# A nanobody on the helix and loop of a phage resolvase

The surface this nanobody covers is the end of a helix, the loop that runs out of it, and parts of the neighbouring strands. It belongs to a phage Holliday junction resolvase from Brachybacterium, and it offers mostly small or nonpolar side chains and accessible backbone. Structures and outcomes alike come from computation, and none has been confirmed by experiment.

Target sequence: MQELVIRLGKPEWYSLNDRIHHYKRARIAKAVRGKAAMLARAHLAPVTGPCTVTAHIAYPRNGRADPHNAAVVKHILDGLTDAGIWADDDSTHIPAVAYRRDPATGTTGLWQVRLTITPTT

Starting nanobody: QVQLVETGGGLVQAGGSLRLSCVASGGTSSIHNIGWFRQAPGKERDFVAGINGRDGGTYYQDSVKGRFTISRDNAKNTVYLQMNSLKPEDTAVYYCKAVFAPDSNSFSGSSVWGRGTLVTVSS

Co-folded model of the target and the binder:
Amino acid sequence: MQELVIRLGKPEWYSLNDRIHHYKRARIAKAVRGKAAMLARAHLAPVTGPCTVTAHIAYPRNGRADPHNAAVVKHILDGLTDAGIWADDDSTHIPAVAYRRDPATGTTGLWQVRLTITPTT
Amino acid sequence: QVQLVETGGGLVQAGGSLRLSCVASGGTSSIHNIGWFRQAPGKERDFVAGINGRDGGTYYQDSVKGRFTISRDNAKNTVYLQMNSLKPEDTAVYYCKAVFAPDSNSFSGSSVWGRGTLVTVSS
């Protein structure tokens, strides 16, 4: 089991419920994907075979936000793909992603995504 | 078993330069990535710079871009970190880390850390 922790500020975050301009969404997607690729290359070893990814979302404050609306997780997973984490020759997709909630970061404007990568039994 | 040893740390004035070396021994095939991390007192260990083992591409944390350069000498099994224009906030223990591709019997690759080398930047 491997783990990657990514800290995101306000310019790097949006929810599926947000009505944001497509230019802003594209800018966030590019920034998050690039950051995730860099961190994945540094921190993760490549994996082979079927895997499960769990995204643990820490919001700035405790509340009732639904972690399934953490839209940036897709961009993080694209970054892991760019980093070559999925070592299978024919694998081009991410396994099913489970969403969970971590305790709040306690810092205004700071989100955290903690990914865990485990083999699927 | 791969071992990593860092050297080149020391005390330097702000604006100065240092070159860190990370020497790998004990079989270094299948390196996926190798890079440098640093840990300041009371802080988490943070990524600094890395080299992709397949294509040689380099990657830098934003705070060091333009000041630090990572490079590799395959003949000496050594990775370097050239640190220029050093600032007091660069003061940390610097660690080398190697990440390996999985073998045919493993779900995931492995990684190893060096013991670290202290860099102190005085104002």
């Amino acid at each position: 089991m491997q783990e990657l922790v990514i800290r995101l500020g306000k310019p790097e975050w949006y929810s599926l419920n947000d009505r944001i301009h497509h230019y802003k969404r594209a800018r966030i997607a590019k920034a998050v994907r690039g950051k995730a690729a860099m961190l994945a290359r540094a921190h993760l070893a490549p994996v082979t075979g079927p895997c499960t990814v769990t995204a643990h979302i820490a919001y700035p404050r405790n509340g009732r936000a639904d972690p399934h609306n953490a839209a940036v997780v897709k961009h993080i997973l694209d970054g892991l793909t760019d980093a070559g984490i999925w070592a299978d020759d024919d694998s081009t997709h991410i396994p099913a992603v489970a969403y969970r909630r971590d305790p709040a970061t306690g810092t205004t404007g700071l989100w955290q995504v903690r990914l865990t990568i485990t083999p699927t039994t | 078993q791969v071992q990593l040893v860092e050297t080149g740390g020391g005390l330097v004035q702000a604006g100065g330069s240092l070159r860190l070396s990370c020497v790998a021994s004990g079989g270094t095939s299948s390196i996926h990535n190798i890079g440098w991390f640093r840990q300041a007192p009371g802080k988490e260990r943070d990524f600094v710079a890395g080299i992709n083992g397949r294509d040689g591409g380099t990657y830098y944390q934003d705070s060091v871009k333009g000041r630090f350069t990572i490079s590799r000498d395959n003949a000496k099994n050594t990775v370097y970190l050239q640190m220029n224009s050093l600032k007091p906030e660069d003061t940390a223990v610097y660690y080398c880390k190697a990440v390996f591709a999985p073998d045919s019997n493993s779900f995931s690759g492995s990684s190893v850390w060096g013991r670290g080398t202290l860099v102190t930047v005085s104002s």

Numbering runs sequentially along each chain and follows no antibody scheme. At the outset, the binder's framework residues Phe37 and Phe47 rest on the target helix at Met38, Ala42 and His43, while its Asn33 and Tyr59 meet target Arg41. The third binding loop, CDR3, follows the target loop from Ala45 to Thr48. Each candidate is compared with the parent sequence, meaning the best design so far.

## CDR3 along the target loop

The first substitution, Ser106→Asp, appears highly detrimental to predicted binding. In the parent, Ser106 only grazes target Thr48, and with aspartate the model cannot place the nanobody reliably. A negative charge may be unwelcome beside this uncharged loop, but so slight an original contact does little to explain the loss.

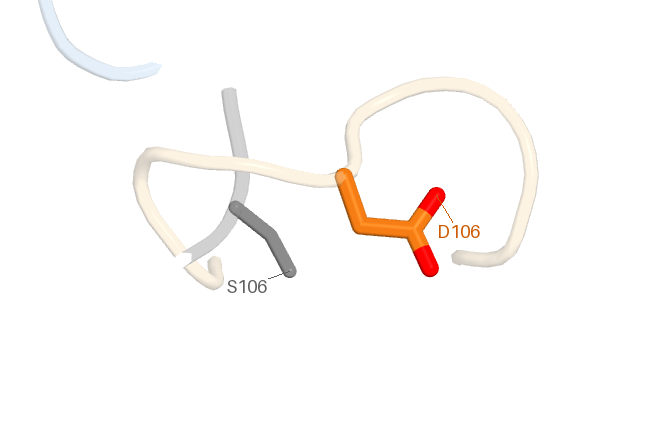
Ser106→Asp is overlaid on the parent's pose, with the old side chain gray and the new one orange; target residues, blue in these close-ups, are too distant to appear here. Each close-up shows one of several predicted models, with close polar atoms joined by dashes; the text goes by what most predictions agree on, which may be fewer bonds.

With Phe107→Lys and Gly109→Trp together, predicted affinity falls sharply. The parent's Phe107 lies against target Val47, Thr48, Cys51, Thr118 and Pro119, and the backbones of binder residues 107 and 109 form hydrogen bonds with those of target Thr48 and Pro46, respectively. The candidate has no dependable pose. An indole may not fit where glycine brings the chains so close, although the lysine could also be responsible.

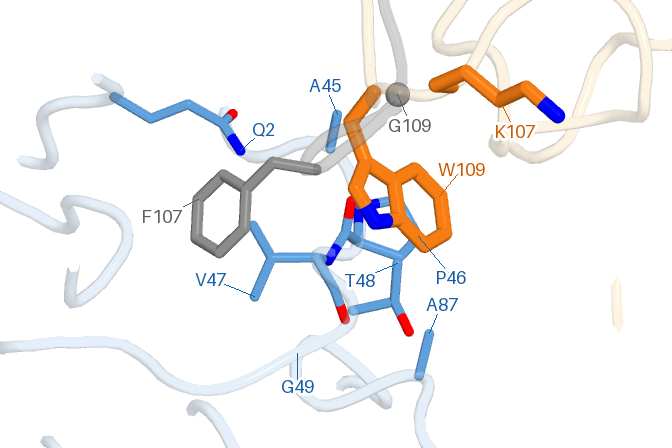
Phe107→Lys and Gly109→Trp are overlaid on the parent's pose near target Gln2, Ala45 to Gly49 and Ala87.

The Val99→Ile candidate is predicted to bind the target more tightly than its parent. Valine touches only target Ala45, whereas isoleucine also reaches His43 and Leu44. Its additional carbon probably fills space where the helix gives way to the loop, while keeping the branched, nonpolar character of valine. Ile99 becomes part of the parent sequence.

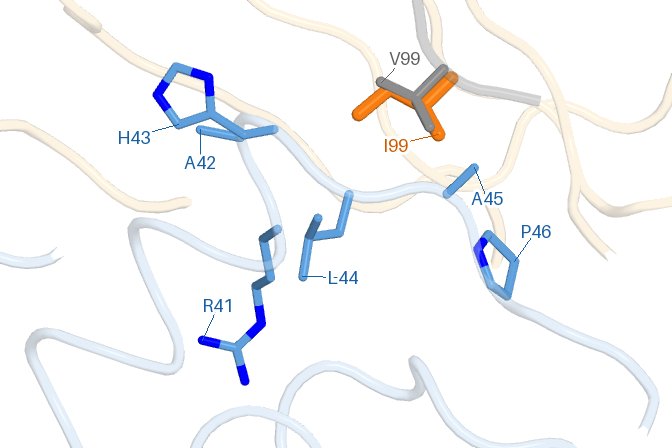
Val99→Ile is shown beside target Arg41 to Pro46.

Ser108→Leu appears to cost a great deal of predicted affinity. Serine sits lightly against target Gln2, Pro46 and Val47, while leucine presses on Gln2 alone. A bulky hydrocarbon cannot hydrogen bond with the glutamine amide, and it may disturb the backbone pairing on either side of position 108. The serine stays.

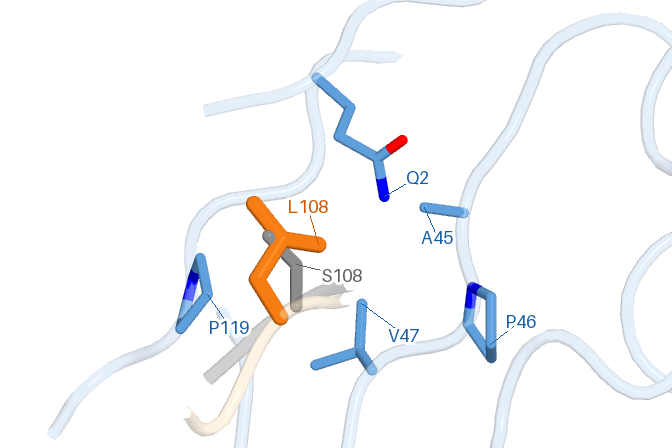
Ser108→Leu is shown with target Gln2, Ala45 to Val47 and Pro119.

As a result of Ala101→Trp and Phe107→Arg, modelled affinity drops steeply. The parent's Ala101 just brushes target Pro46, and its Phe107 now rests on target Val47, Gly49, Cys51, Thr118 and Pro119. The candidate yields no trustworthy complex. One substitution adds much bulk and the other replaces a ring with a charged chain, and this pairing cannot separate their effects.

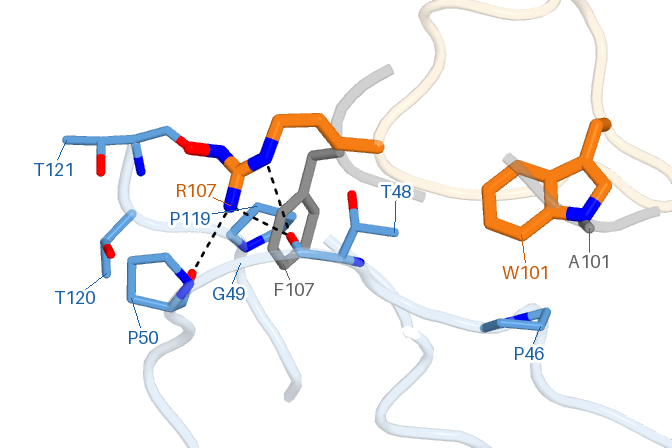
Ala101→Trp and Phe107→Arg are shown with target Pro46, Thr48 to Pro50 and Pro119 to Thr121.

The candidate carrying Ile99→Gln and Phe107→Tyr is expected to bind far less tightly than the parent. Both substitutions bring polar groups into packing contacts, one at target His43 to Ala45 and the other near target Val47 and Pro119. The model finds no convincing arrangement. Burying an amide or hydroxyl without a partner is costly, which could apply at either site.

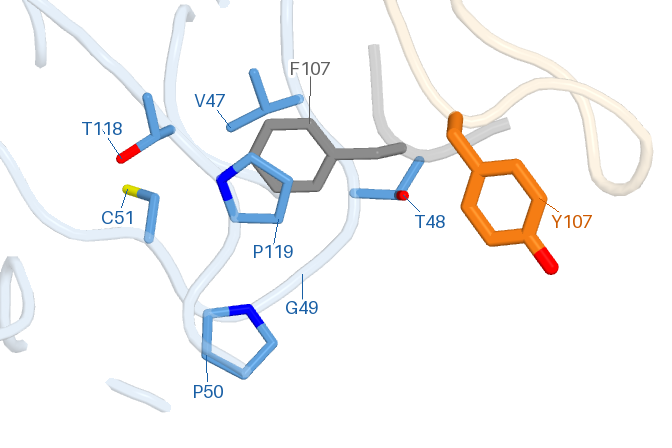
Phe107→Tyr is overlaid on the parent's pose among target Val47 to Cys51, Thr118 and Pro119.

Phe107→His with Gly109→Ala appears very damaging to computed binding. Histidine offers a smaller, more polar ring to the patch that phenylalanine covers, and alanine adds a methyl group where the binder's backbone bonds to target Pro46. The pose becomes uncertain. Both candidates that replace Gly109 fare badly, hinting that space is tight there, but both also alter position 107.

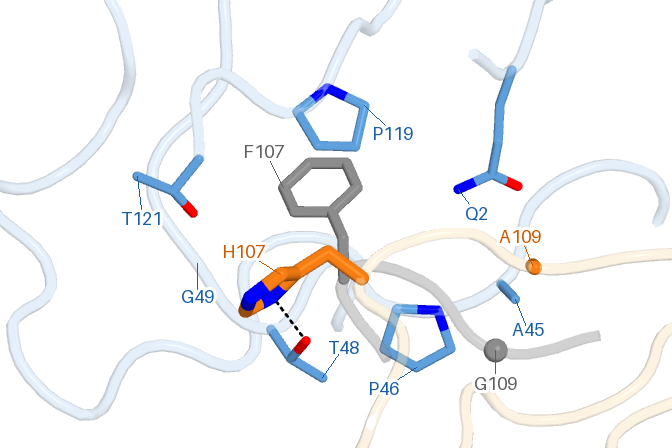
Phe107→His and Gly109→Ala are shown near target Gln2, Ala45, Pro46, Thr48, Gly49 and Pro119.

## Polar contacts on the flanks

Following His32→Leu and Ser106→Asn, predicted affinity is greatly reduced. In the current parent, His32 of CDR1 leans on target Pro46 and hydrogen bonds to the backbone of target Ala83, while the backbone of Ser106 bonds to target Thr48. No reliable pose emerges for the candidate. Leucine cannot supply the histidine's hydrogen bond, and asparagine may alter the shape of CDR3, so either could contribute.

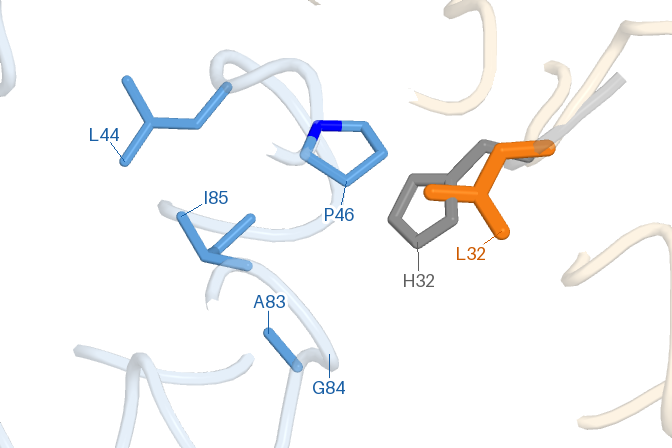
His32→Leu is overlaid on the parent's pose beside target Leu44, Pro46 and Ala83 to Ile85.

The candidate with Lys97→Arg and Ser106→Gly is predicted to bind much more weakly than the parent. Lys97 makes only glancing contact with target Ala42 and His43, and Ser106 bonds through its backbone, which glycine also has. These contacts therefore do not explain why the model loses the pose. A bulkier charged group or a more flexible loop might do so.

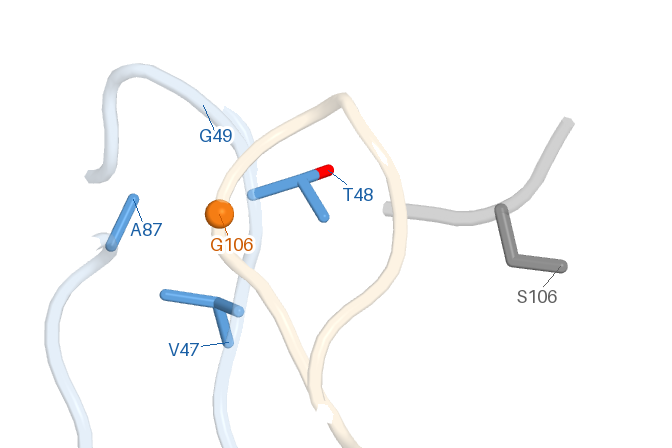
Ser106→Gly is overlaid on the parent's pose near target Val47 to Gly49 and Ala87.

## CDR3 from the helix end to the strand

Phe107→Arg on its own appears inconsequential for predicted binding. Arginine keeps the backbone pairing with target Thr48 and the packing on Gly49 and Pro119, and its side chain hydrogen bonds to the target backbone at Thr48, Pro50 and Thr120. It gives up the ring's contacts with Val47, Cys51 and Thr118, and the bond from binder Ser106 to Thr48 also disappears. Gains and losses seem to cancel, and the parent keeps Phe107.

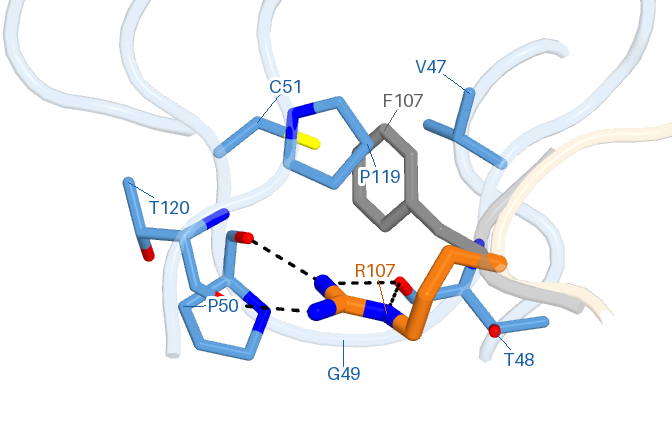
Phe107→Arg is shown among target Val47 to Cys51, Pro119 and Thr120.

As a result of Ile99→Asp and Ala101→Phe, computed affinity decreases severely. Aspartate puts a charge where isoleucine nestles against target His43 to Ala45, and phenylalanine puts a ring where alanine skims target Pro46. The model gives no credible complex. Stripping water from a carboxylate and crowding the proline are both plausible penalties.

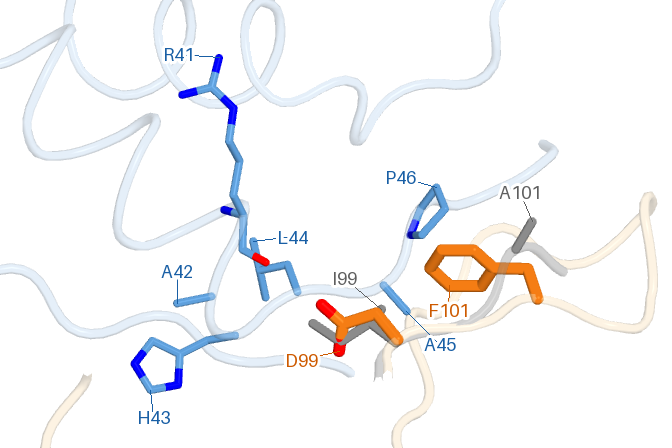
Ile99→Asp and Ala101→Phe are overlaid on the parent's pose along target Arg41 to Pro46.

The Phe107→Tyr candidate is modelled as binding less tightly than the parent. Tyrosine retains contact with target Val47, Gly49 and Pro119 and the bonds to Thr48, but leaves Cys51 and Thr118. It adds hydrogen bonds to the target backbone at Gly49 and Pro50, and binder Ser108 settles against Val47. As with arginine, packing is traded for polar contacts, but here the exchange is unfavorable, perhaps because a rigid ring must shift to accommodate its hydroxyl.

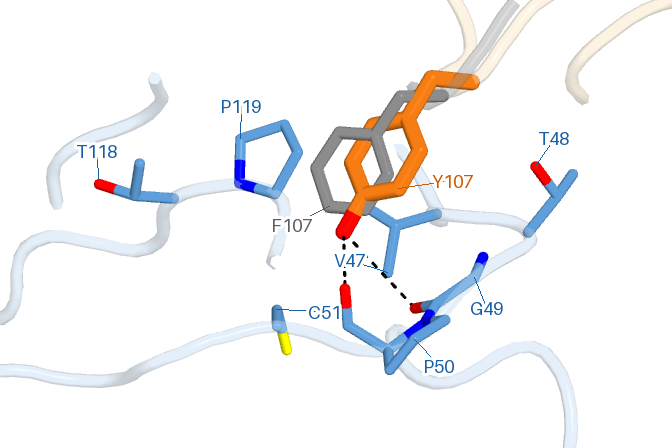
Phe107→Tyr is shown with target Val47 to Cys51, Thr118 and Pro119.

Ile99→Thr with Phe107→Asp appears strongly unfavorable for predicted binding. Threonine is shorter and more polar than the isoleucine on target His43 to Ala45. Aspartate can neither cover the phenylalanine's patch nor donate hydrogen bonds to backbone carbonyls as arginine can. The candidate has no well-defined pose, and the blame cannot be divided.

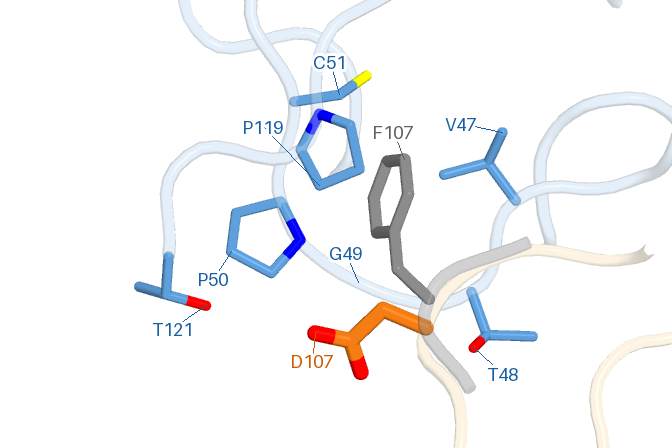
Phe107→Asp is shown near target Val47 to Pro50, Pro119 and Thr121.

With Ala101→Trp alone, expected affinity plunges. The light touch of alanine on target Pro46 gives way to a complex the model cannot settle. This substitution is thus enough to account for the earlier loss when it accompanied Arg107. Together with the candidate containing Phe101, it suggests that the position has little room for an aromatic ring.

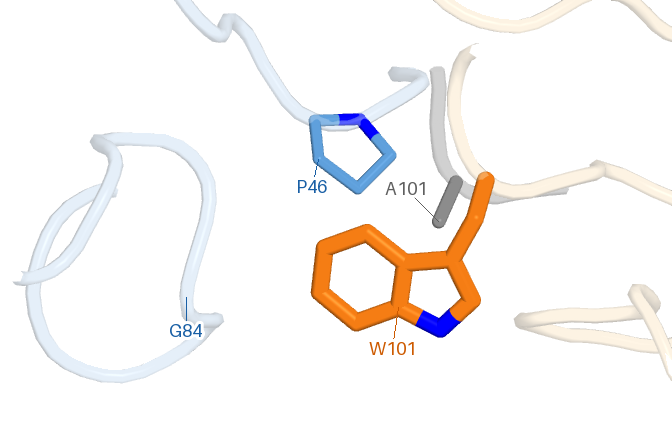
Ala101→Trp is shown beside target Pro46 and Gly84.

The candidate combining Ile99→Val and Phe100→Leu is predicted to bind less tightly than the parent. Valine withdraws from target His43 and Leu44, keeping only Ala45. At position 100, leucine is as marginally in contact with target Ala45 and Pro46 as phenylalanine is. Undoing the earlier gain at position 99 is the likelier cause.

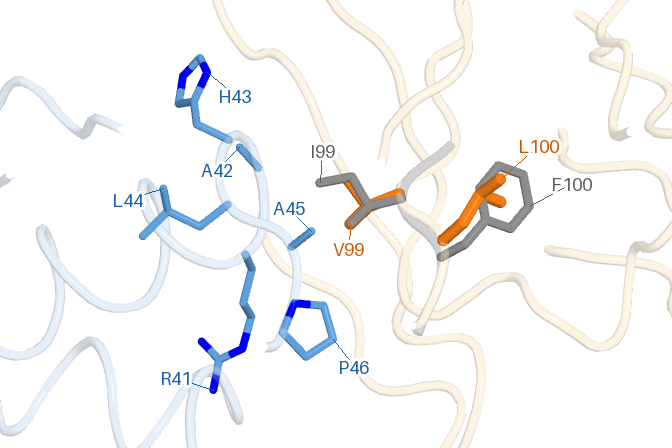
Ile99→Val and Phe100→Leu are shown along target Arg41 to Pro46.

Phe100→Leu with Phe107→Arg appears beneficial to predicted binding. Arginine again trades part of the ring's packing for hydrogen bonds to the target backbone at Thr48, Pro50 and Thr120, and binder Ser106 again loses its bond to Thr48. Leu100 still only skirts target Ala45 and Pro46. Since arginine alone makes little difference, leucine seems to supply the advantage in this setting, although its contacts do not show how. Both substitutions join Ile99 in the parent sequence.

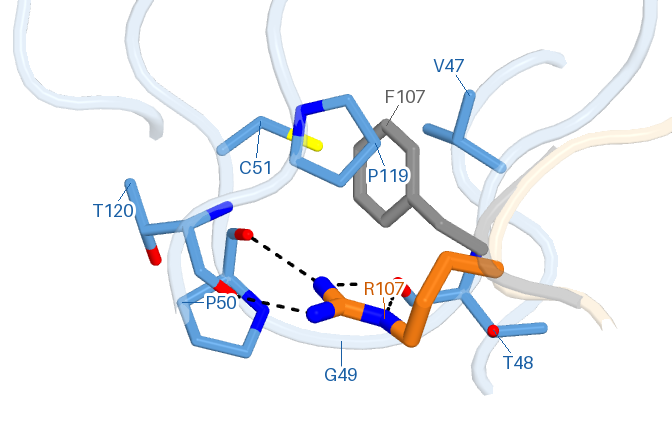
Phe107→Arg is shown with target Val47 to Cys51, Pro119 and Thr120.

## CDR1 and CDR2 at the helix

As a result of Asn33→Asp and Tyr59→Glu, predicted affinity declines drastically. In the parent, Asn33 hydrogen bonds to the backbone of target Arg41, and Tyr59 lies against the same residue. Acids might seem natural partners for an arginine, yet the candidate has no reliable pose. Aspartate probably cannot replace asparagine as a donor to the backbone, and glutamate lacks the tyrosine's flat packing surface. Neither substitution is carried forward.

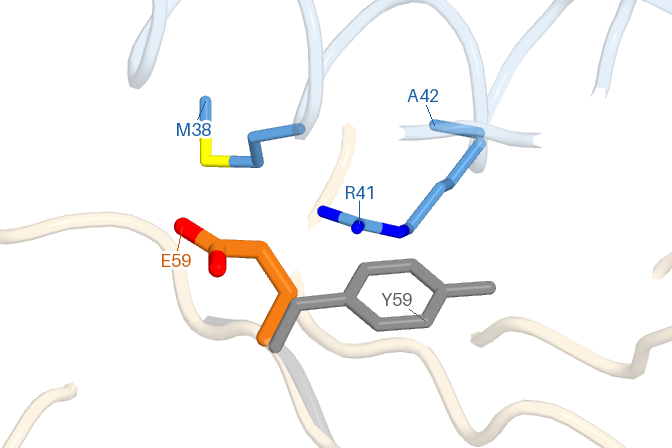
Tyr59→Glu is overlaid on the parent's pose near target Met38, Arg41 and Ala42.

## The interface as a whole

The best design carries Val99→Ile, Phe100→Leu and Phe107→Arg. It is predicted to bind far better than the starting nanobody, and its interface is modelled with confidence.

Final sequence: QVQLVETGGGLVQAGGSLRLSCVASGGTSSIHNIGWFRQAPGKERDFVAGINGRDGGTYYQDSVKGRFTISRDNAKNTVYLQMNSLKPEDTAVYYCKAILAPDSNSRSGSSVWGRGTLVTVSS

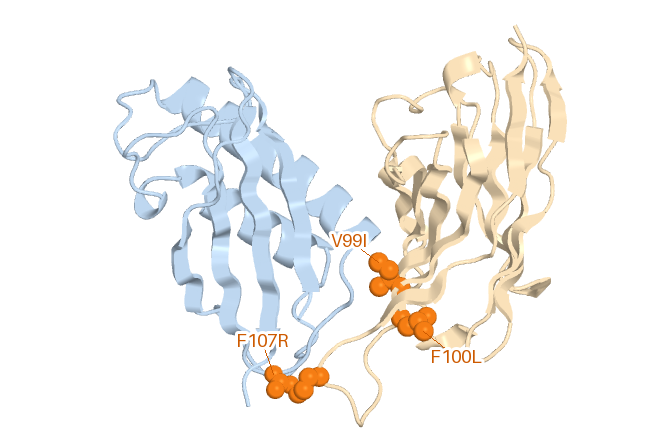
The final complex is shown with the target pale blue, the binder pale orange and the side chains that differ from the start as orange spheres.

The predictions favor a binder that packs against this target's helix and follows the backbone of its loop. On the helix, binder Phe37 and Phe47 provide aromatic cover for Met38, Ala42 and His43, and Tyr59 rests on Arg41. Binder Asn33 and Lys97 hydrogen bond to the backbone of Arg41 and Ala42, respectively. At the helix end, position 99 does best with a branched nonpolar side chain long enough to reach target Leu44 as well as Ala45.

Along the loop, binder His32 and Pro102 pack on target Pro46, while the backbones of binder residues 109 and 107 pair with Pro46 and Thr48. Position 107 accepts either phenylalanine for packing or arginine for reaching backbone carbonyls, and the arginine does best alongside Leu100. Small residues are preferred nearby, namely Ala101, Ser106, Gly109 and Ser108, the last of which bonds to target Gln2 in the final model.

The predictions argue most directly against tryptophan at 101, aspartate at 106, leucine at 108 and, less severely, tyrosine at 107. Polar residues at 99, any side chain at 109, and acids facing target Arg41 also look unpromising, although that evidence comes only from paired substitutions.